# Shaping a minibinder for a CopY family regulator

The target is a CopY family transcriptional regulator from Acidobacteriota.

Target sequence: MKRFFHPFRSSSRQLGPLEQCLLEALWSRGSSTVRELLESGYGDLAYTTVMTTLDRLFKKNLLTRQAEGRAFRYSPRLTREALHREAAGDAFRQLLDASPAPELPLSYFVEILTERDAQLLDDLKHAVESKRRELRGKGKA

Starting binder: PSPRERDVAELERIAREARELAEEAERNGKPSPGAAAWLQRAARRVEEIARAHDGLADEFEMFAAGDFAKLQELLARQ

The predicted pose of the binder on its target:
Amino acid sequence: MKRFFHPFRSSSRQLGPLEQCLLEALWSRGSSTVRELLESGYGDLAYTTVMTTLDRLFKKNLLTRQAEGRAFRYSPRLTREALHREAAGDAFRQLLDASPAPELPLSYFVEILTERDAQLLDDLKHAVESKRRELRGKGKA
Amino acid sequence: PSPRERDVAELERIAREARELAEEAERNGKPSPGAAAWLQRAARRVEEIARAHDGLADEFEMFAAGDFAKLQELLARQ
């Protein structure tokens, strides 16, 4: 049986250091062309380095682009927060899908939170209680 | 031809060569011999032209960014 090509950590989901830097720059600027990035502080990089890095981010569906005169203008598809939420959701769904019992991934998640910072457990409790109140409100409406 | 016109012609050649190398690499499942050295030389030449002429490399990007990125990706998998 051929294994699926994209186990959970395909290269399209992880960003190299330059990809991360340029994505951050685009979040700060709103949009940019290759030339504008080179002029704004990335002038030590080669033109083709910025060009191919933006093309990769576009193909990873992290940017959109529009023709602007003779150049492409790139913009982030998602805000930083929305991207983090999407990535966390995808990772958690993959964990749930890999487990026959959903309570096991949840217990592992709680253990990881506790090991990292016990305060995160209190934050999780608050988020669960807040969501439960929200769902009860929608049920009455 | 003017220096600008010669550089336009050179960018067009580089774009065609990138397309051919990328298509060959996809057909063969691996980059052609010398593709890495070619890519380094092409990138250096594009950089020189971009510094010499405001805006000229923007047109090159529209035609060649995908082919350059594909070659880099395939070479990195070697």

All structures and binding outcomes here are computed rather than measured, so experiments could tell a different story.

## Around the target's Tyr47 and Met51

Problem: Binder Ala50 rests against target Tyr47, while binder Arg77 has no lasting contact with the target. Can a candidate with p.Ala50Leu and p.Arg77Tyr out-bind the starting design?

Solution: No, it is predicted to fall far short, and no reliable bound arrangement emerges. Leucine may be too bulky for the space beside Tyr47, but neither change is tested alone. The starting design remains the current lead.

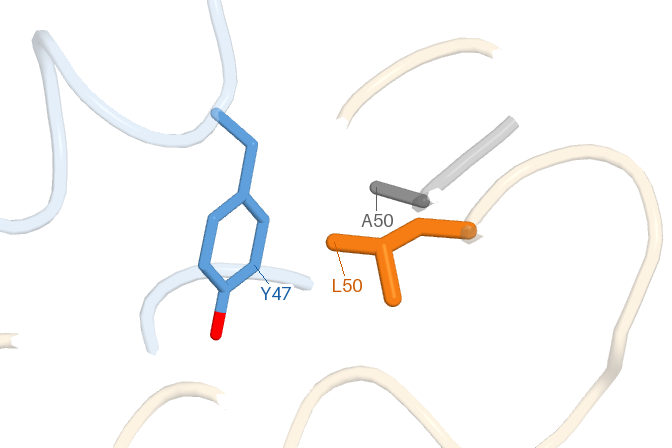
Binder p.Ala50Leu beside target Tyr47, with the old side chain in gray, the new one in orange and the target in blue. In every panel, a dashed line is a polar contact in that particular model; the text goes by what most predictions agree on, which may be fewer bonds.

Problem: Binder Asp58 forms a salt bridge with target Arg35, hydrogen-bonds to target Tyr47 through backbone and side chain, and touches target Ala71. Is p.Asp58Gln worth synthesizing if the goal is tighter binding?

Solution: No, it is predicted to bind worse. Gln58 keeps only the Ala71 contact. Binder Ala57 also loses its backbone hydrogen bond to Tyr47, though binder Glu61 gains a bond to that residue. Aspartate's short, charged side chain probably serves both the arginine and the tyrosine in a way the longer, neutral glutamine cannot.

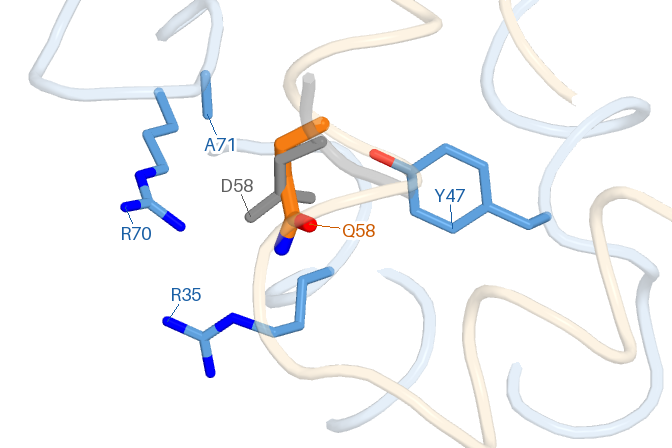
Binder p.Asp58Gln among target Arg35, Tyr47, Arg70 and Ala71.

Problem: Binder Phe60 lies against target Met51. Is it true that p.Phe60His would leave binding unaffected?

Solution: No, predicted binding drops sharply, and the candidate cannot be placed on the target with confidence. Methionine offers a greasy surface, which the smaller, more polar histidine ring likely covers less well.

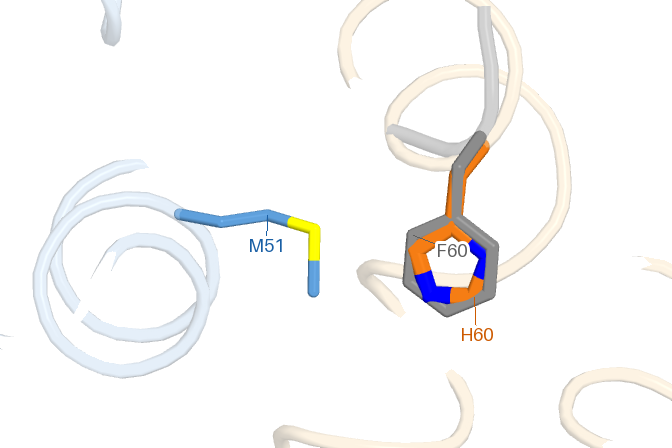
Binder p.Phe60His next to target Met51.

## From the target's Thr48 to its Arg70 loop

Problem: Binder Glu47 hydrogen-bonds to the backbone of target Tyr47, and binder Glu59 leans on target Arg70 in a salt bridge. With p.Glu47Met and p.Glu59Asp, would the binder hold on more firmly?

Solution: No, far less firmly in the prediction, which yields no dependable complex. Methionine lacks the carboxylate that accepts the backbone hydrogen bond, and aspartate may be too short to reach Arg70. Either or both could be responsible.

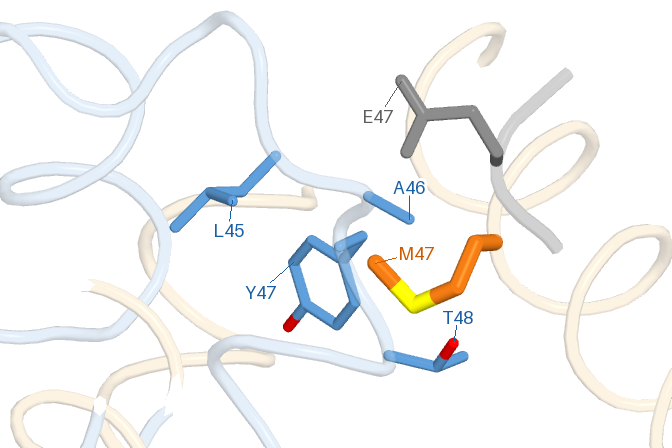
Binder p.Glu47Met, overlaid on the earlier design's pose, near target Ala46, Tyr47 and Thr48.

Problem: In the current lead, Glu47 still bonds to the backbone of target Tyr47, and binder Ala69 sits against target Thr52 and Asp55. In brief, what is the expected effect of p.Glu47Asp with p.Ala69Thr?

Solution: The pair is expected to enhance binding greatly, and both changes enter the current lead. Asp47 nestles against target Ala46 and Thr48, bonding to the backbones of Tyr47 and Thr48 and to the Thr48 side chain. Thr69 keeps alanine's contacts, reaches target Arg56 and hydrogen-bonds to target Asp55 and Lys59.

Elsewhere on the binder, the Gly66 backbone bonds to Lys59, Glu61 settles against target Tyr74, and Phe68 leaves Thr48. Aspartate is well suited to capping the exposed backbone at the start of a helix, and threonine brings a hydroxyl to a polar patch. Both plausibly help, but their shares cannot be separated.

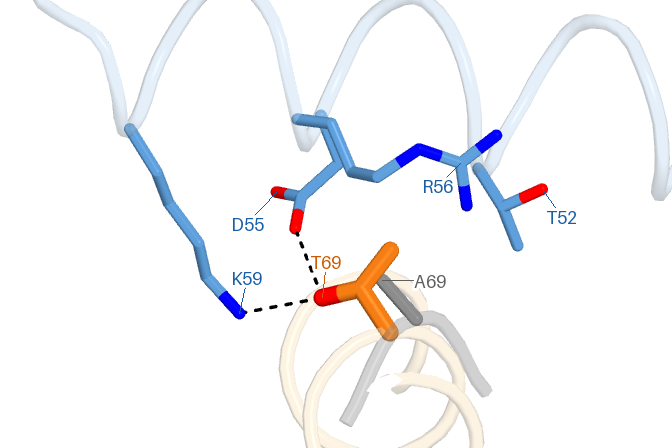
Binder p.Ala69Thr facing target Thr52, Asp55, Arg56 and Lys59.

Problem: Binder Met62 spreads across target Arg70, Ala71 and Phe72, and binder Ala65 touches target Met51 and Asp55. Which tag fits p.Met62Val with p.Ala65Glu: better, worse or tie?

Solution: Worse, by a wide computed margin. Val62 no longer reaches Arg70, and Glu65 finds no stable partner. Binder Phe68 trades target Thr52 for Thr48, while binder Asp47 and Glu61 lose their packing against target Thr48 and Tyr74, respectively. Valine may be too short, and glutamate may be crowded out or repelled by Asp55.

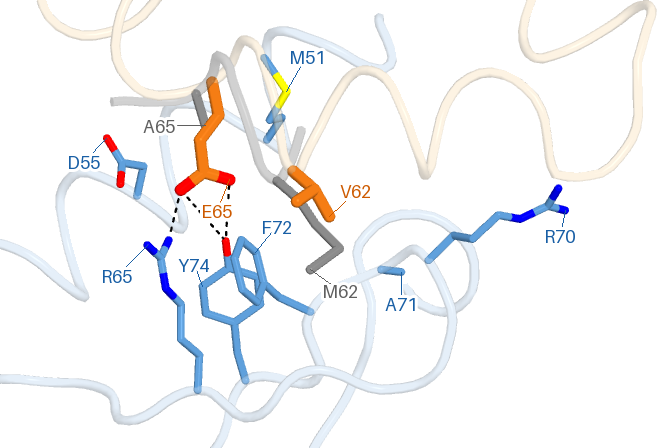
Binder p.Met62Val and p.Ala65Glu with target residues including Met51, Asp55, Arg70 and Phe72.

Problem: Binder Glu61 lies against target Met51, Phe72 and Tyr74, and hydrogen-bonds to that tyrosine. Can the p.Glu61Lys candidate out-bind the current lead?

Solution: No, it is predicted to fall well short, with no trustworthy docking. Lysine cannot accept a hydrogen bond as glutamate does, and its positive charge is probably unwelcome on a target face bearing several arginines.

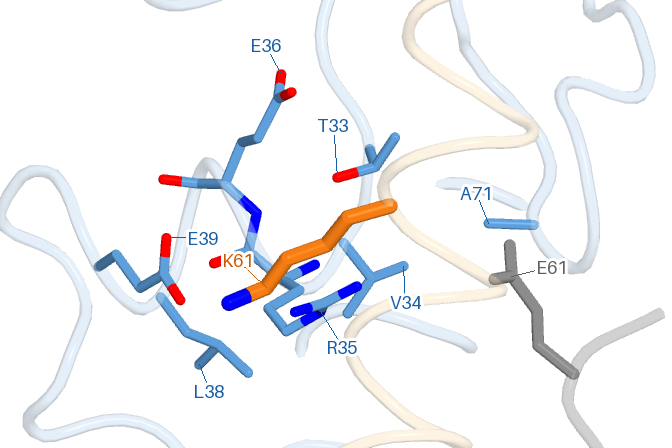
Binder p.Glu61Lys, overlaid on the earlier design's pose, with target residues including Val34, Arg35 and Ala71.

Problem: Binder Asp47 touches target Ala46 and hydrogen-bonds to target Tyr47 and Thr48. Binder Gln72 touches target Thr52 and bonds to target Arg56. Is p.Asp47Asn with p.Gln72Glu worth making for tighter binding?

Solution: Probably not, as predicted binding looks about the same, and the current lead stays. Asn47 reproduces aspartate's contacts, suggesting that length and hydrogen bonding matter more there than charge. Glu72 makes a salt bridge with Arg56 and a hydrogen bond to Thr52, while binder Phe68 slips off Thr52. The new charge pair brings no net gain, though opposing effects could be cancelling.

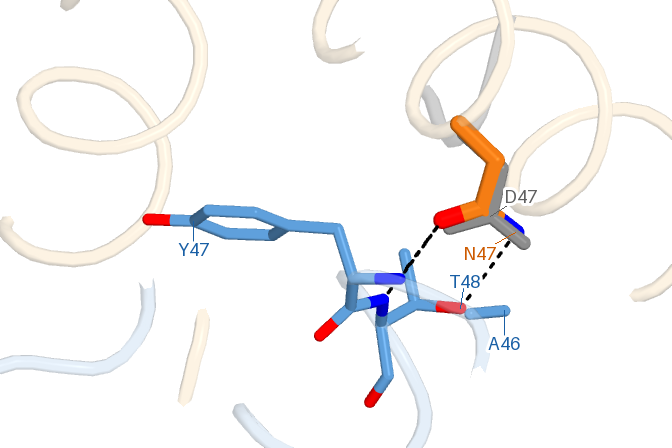
Binder p.Asp47Asn beside target Ala46, Tyr47 and Thr48.

Problem: Binder Met62 covers target Arg70, Ala71 and Phe72. Is it true that p.Met62Ala would make no difference to binding?

Solution: No, modelled binding falls steeply. Ala62 only grazes Arg70 and Phe72. Binder Glu61 gains a hydrogen bond to target Tyr47 but stops packing against target Tyr74. This lone change suggests that methionine's long, flexible side chain supplies important nonpolar contact, consistent with the earlier valine candidate.

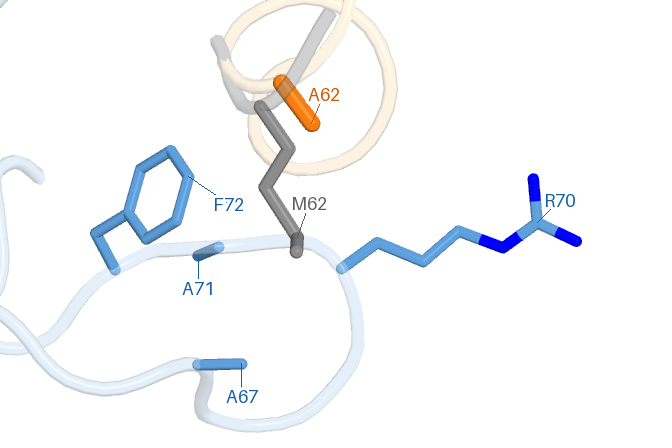
Binder p.Met62Ala opposite target Ala67, Arg70, Ala71 and Phe72.

## Along the binder's third helix

Problem: Binder Ala57 touches target Tyr47 and bonds to it through its own backbone. Binder Thr69 sits among target Thr52, Asp55 and Arg56, bonding to Asp55 and target Lys59. Would p.Ala57Tyr with p.Thr69Glu give a firmer hold?

Solution: No, the predicted hold is much weaker, and no convincing binding mode appears. Tyrosine may crowd the target's Tyr47, while glutamate replaces a hydrogen-bond donor with a negative charge beside Asp55. The result does not say which matters more.

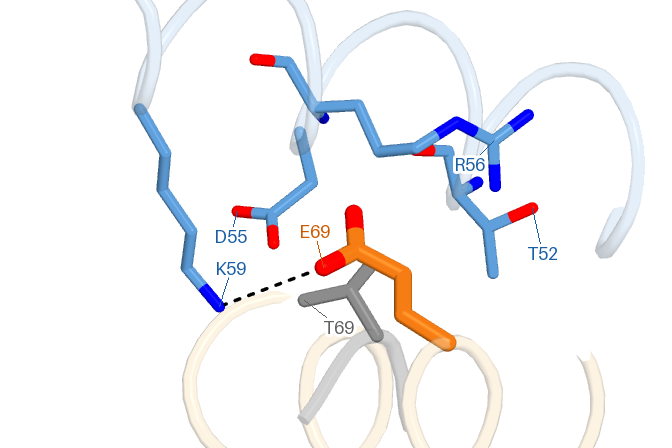
Binder p.Thr69Glu near target Thr52, Asp55, Arg56 and Lys59.

Problem: Binder Ala57 touches and bonds to target Tyr47, and binder Gln72 meets target Thr52 and Arg56. For a short report, what effect should p.Ala57Gln with p.Gln72Ala have?

Solution: They are expected to diminish binding greatly. Gln57 keeps alanine's contacts, but Ala72 loses touch with the target. Binder Asp58 gives up its hydrogen bonds to Tyr47, and binder Glu61 its packing against target Tyr74.

New contacts do form, from binder Val46, Asp54 and Asp58 to target Tyr47, Arg35 and Arg70, respectively. They apparently cannot make up for the lost polar bonds, although neither change can be blamed alone.

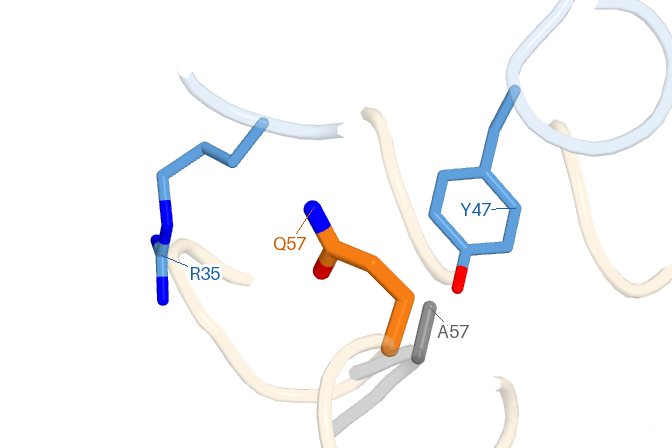
Binder p.Ala57Gln with target Arg35 and Tyr47.

Problem: Binder Ala65 rests on target Met51 and Asp55, and binder Phe68 on target Met51 and Thr52. Should p.Ala65Ser with p.Phe68Asp be tagged better, worse or tie?

Solution: Worse, with a large predicted loss and no credible placement on the target. Both changes put polar groups against Met51. Burying them, especially the charged aspartate, probably costs favorable interactions with water and returns little.

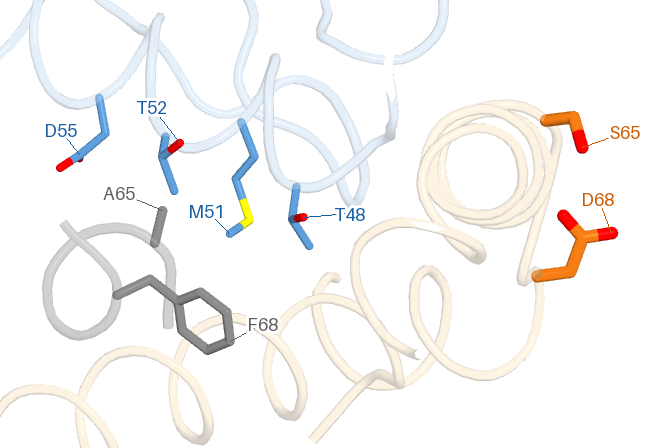
Binder p.Phe68Asp and p.Ala65Ser, overlaid on the earlier design's pose, near target Thr48, Met51, Thr52 and Asp55.

Problem: The ring of binder Phe68 lies over target Met51 and Thr52. Can p.Phe68Val alone out-bind the current lead?

Solution: No, it falls short in the prediction. Val68 touches the same residues, but binder Asp47 loses its packing and hydrogen bonds with target Thr48, while binder Arg51 gains a bond to the backbone of target Gly43. The larger ring may help seat the binder so that Asp47 can engage fully.

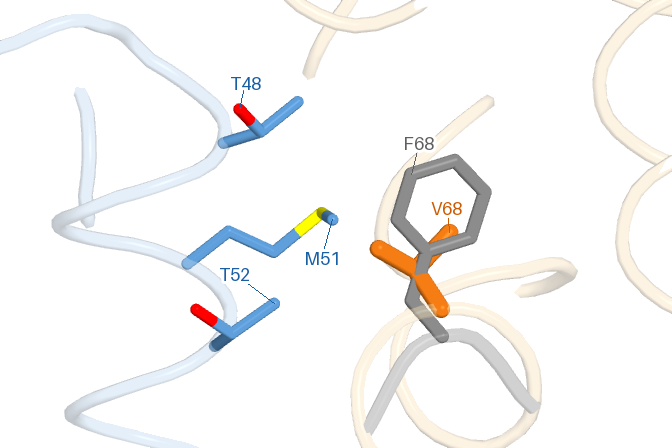
Binder p.Phe68Val beside target Thr48, Met51 and Thr52.

## The target's Arg35 and Met51

Problem: Asp54, in a binder loop, just brushes target Arg35. In the current lead, binder Asp58 hydrogen-bonds to target Tyr47 and touches target Ala71. Is p.Asp54Glu with p.Asp58Arg worth synthesizing for a tighter grip?

Solution: No, it is predicted to bind far worse. Glu54 forms a salt bridge with Arg35 but approaches the negative target Glu39. Arg58 keeps Ala71, loses the Tyr47 bonds and brings positive charge close to Arg35. Binder Glu61 gains a bond to Tyr47 and loses packing against target Tyr74. Repulsion and lost hydrogen bonds likely outweigh the gains.

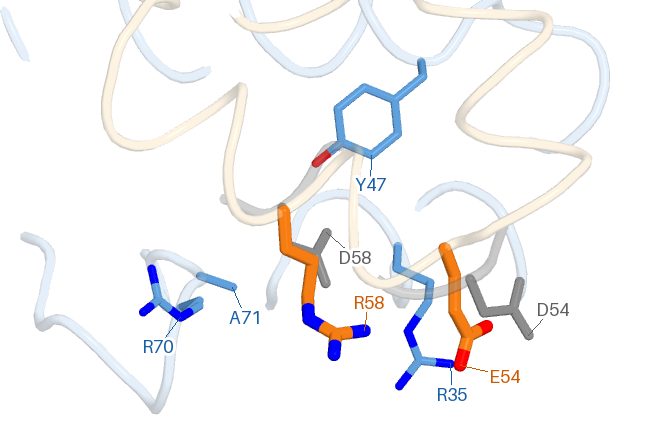
Binder p.Asp58Arg and p.Asp54Glu among target Arg35, Tyr47, Arg70 and Ala71.

Problem: Binder Asp54 makes only glancing contact with target Arg35. Is it true that p.Asp54Glu by itself would leave binding unaffected?

Solution: Yes, computed binding is essentially unaffected, and the change is not kept. Glu54 lies against Arg35 without forming a salt bridge. Its neutral effect points to p.Asp58Arg as the main cause of the previous candidate's loss.

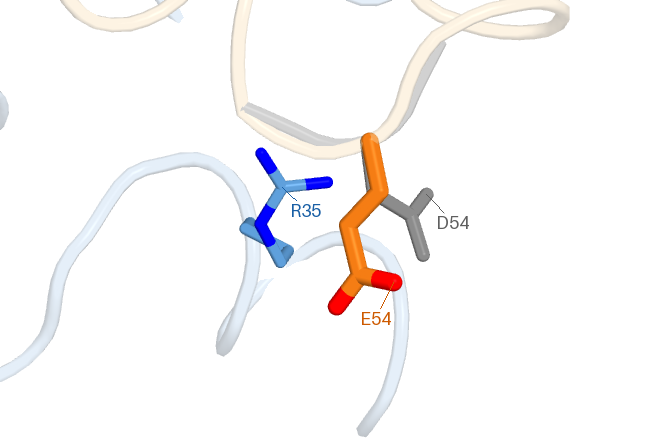
Binder p.Asp54Glu next to target Arg35.

Problem: Binder Ala64, in the third helix, makes no consistent contact with the target. With p.Ala64Leu, would the binder hold on more firmly?

Solution: Yes, it is predicted to hold more firmly, and this candidate becomes the current lead. Leu64 reaches target Met51, probably extending the nonpolar cover around it.

The neighbors adjust too. Binder Asp54 forms a salt bridge with target Arg35, binder Glu61 meets target Ala71, and binder Asp58 swaps its packing against Ala71 for a hydrogen bond between backbones. Binder Ala57 loses its bond to target Tyr47, and binder Glu59 its packing against target Arg70.

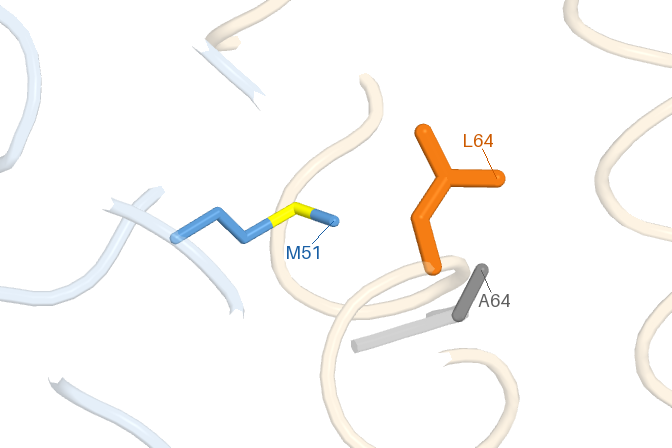
Binder p.Ala64Leu beside target Met51.

## The interface as a whole

The best design overall carries p.Glu47Asp, p.Ala64Leu and p.Ala69Thr, and is predicted to bind far better than the start, with a confidently modelled interface.

Final binder: PSPRERDVAELERIAREARELAEEAERNGKPSPGAAAWLQRAARRVDEIARAHDGLADEFEMFLAGDFTKLQELLARQ

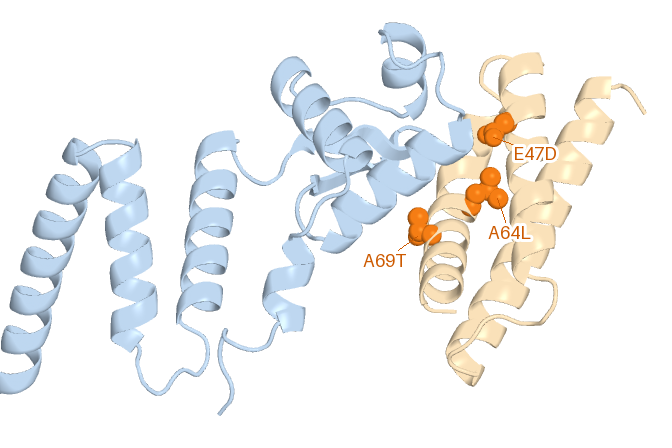
The final complex, with the target in pale blue, the binder in pale orange and side chains that differ from the start as orange spheres.

The predictions favor nonpolar cover for target Met51, supplied by binder Leu64, a small Ala65 and a large Phe68. They also favor a long Met62 on the binder against target Arg70 and Phe72. Phenylalanine is preferred to histidine at binder position 60, although it makes no steady target contact in the final design.

Around this core, they favor well-fitted polar side chains on the binder: aspartate, or probably asparagine, at 47 for the backbone of target Tyr47 and Thr48; Asp58 for target Arg35 and Tyr47; Glu61 for the target's nearby tyrosines; and Thr69 for target Asp55 and Lys59. Glutamine or glutamate at binder position 72 can engage target Arg56. The evidence for binder positions 47, 65, 69 and 72 comes only from paired changes.

The predictions argue against positive charge at binder positions 58 and 61, and against shrinking 62 or 68. Less certainly, because these changes come in pairs, they disfavor bulk at binder positions 50 and 57 and acidic side chains at 65, 68 and 69.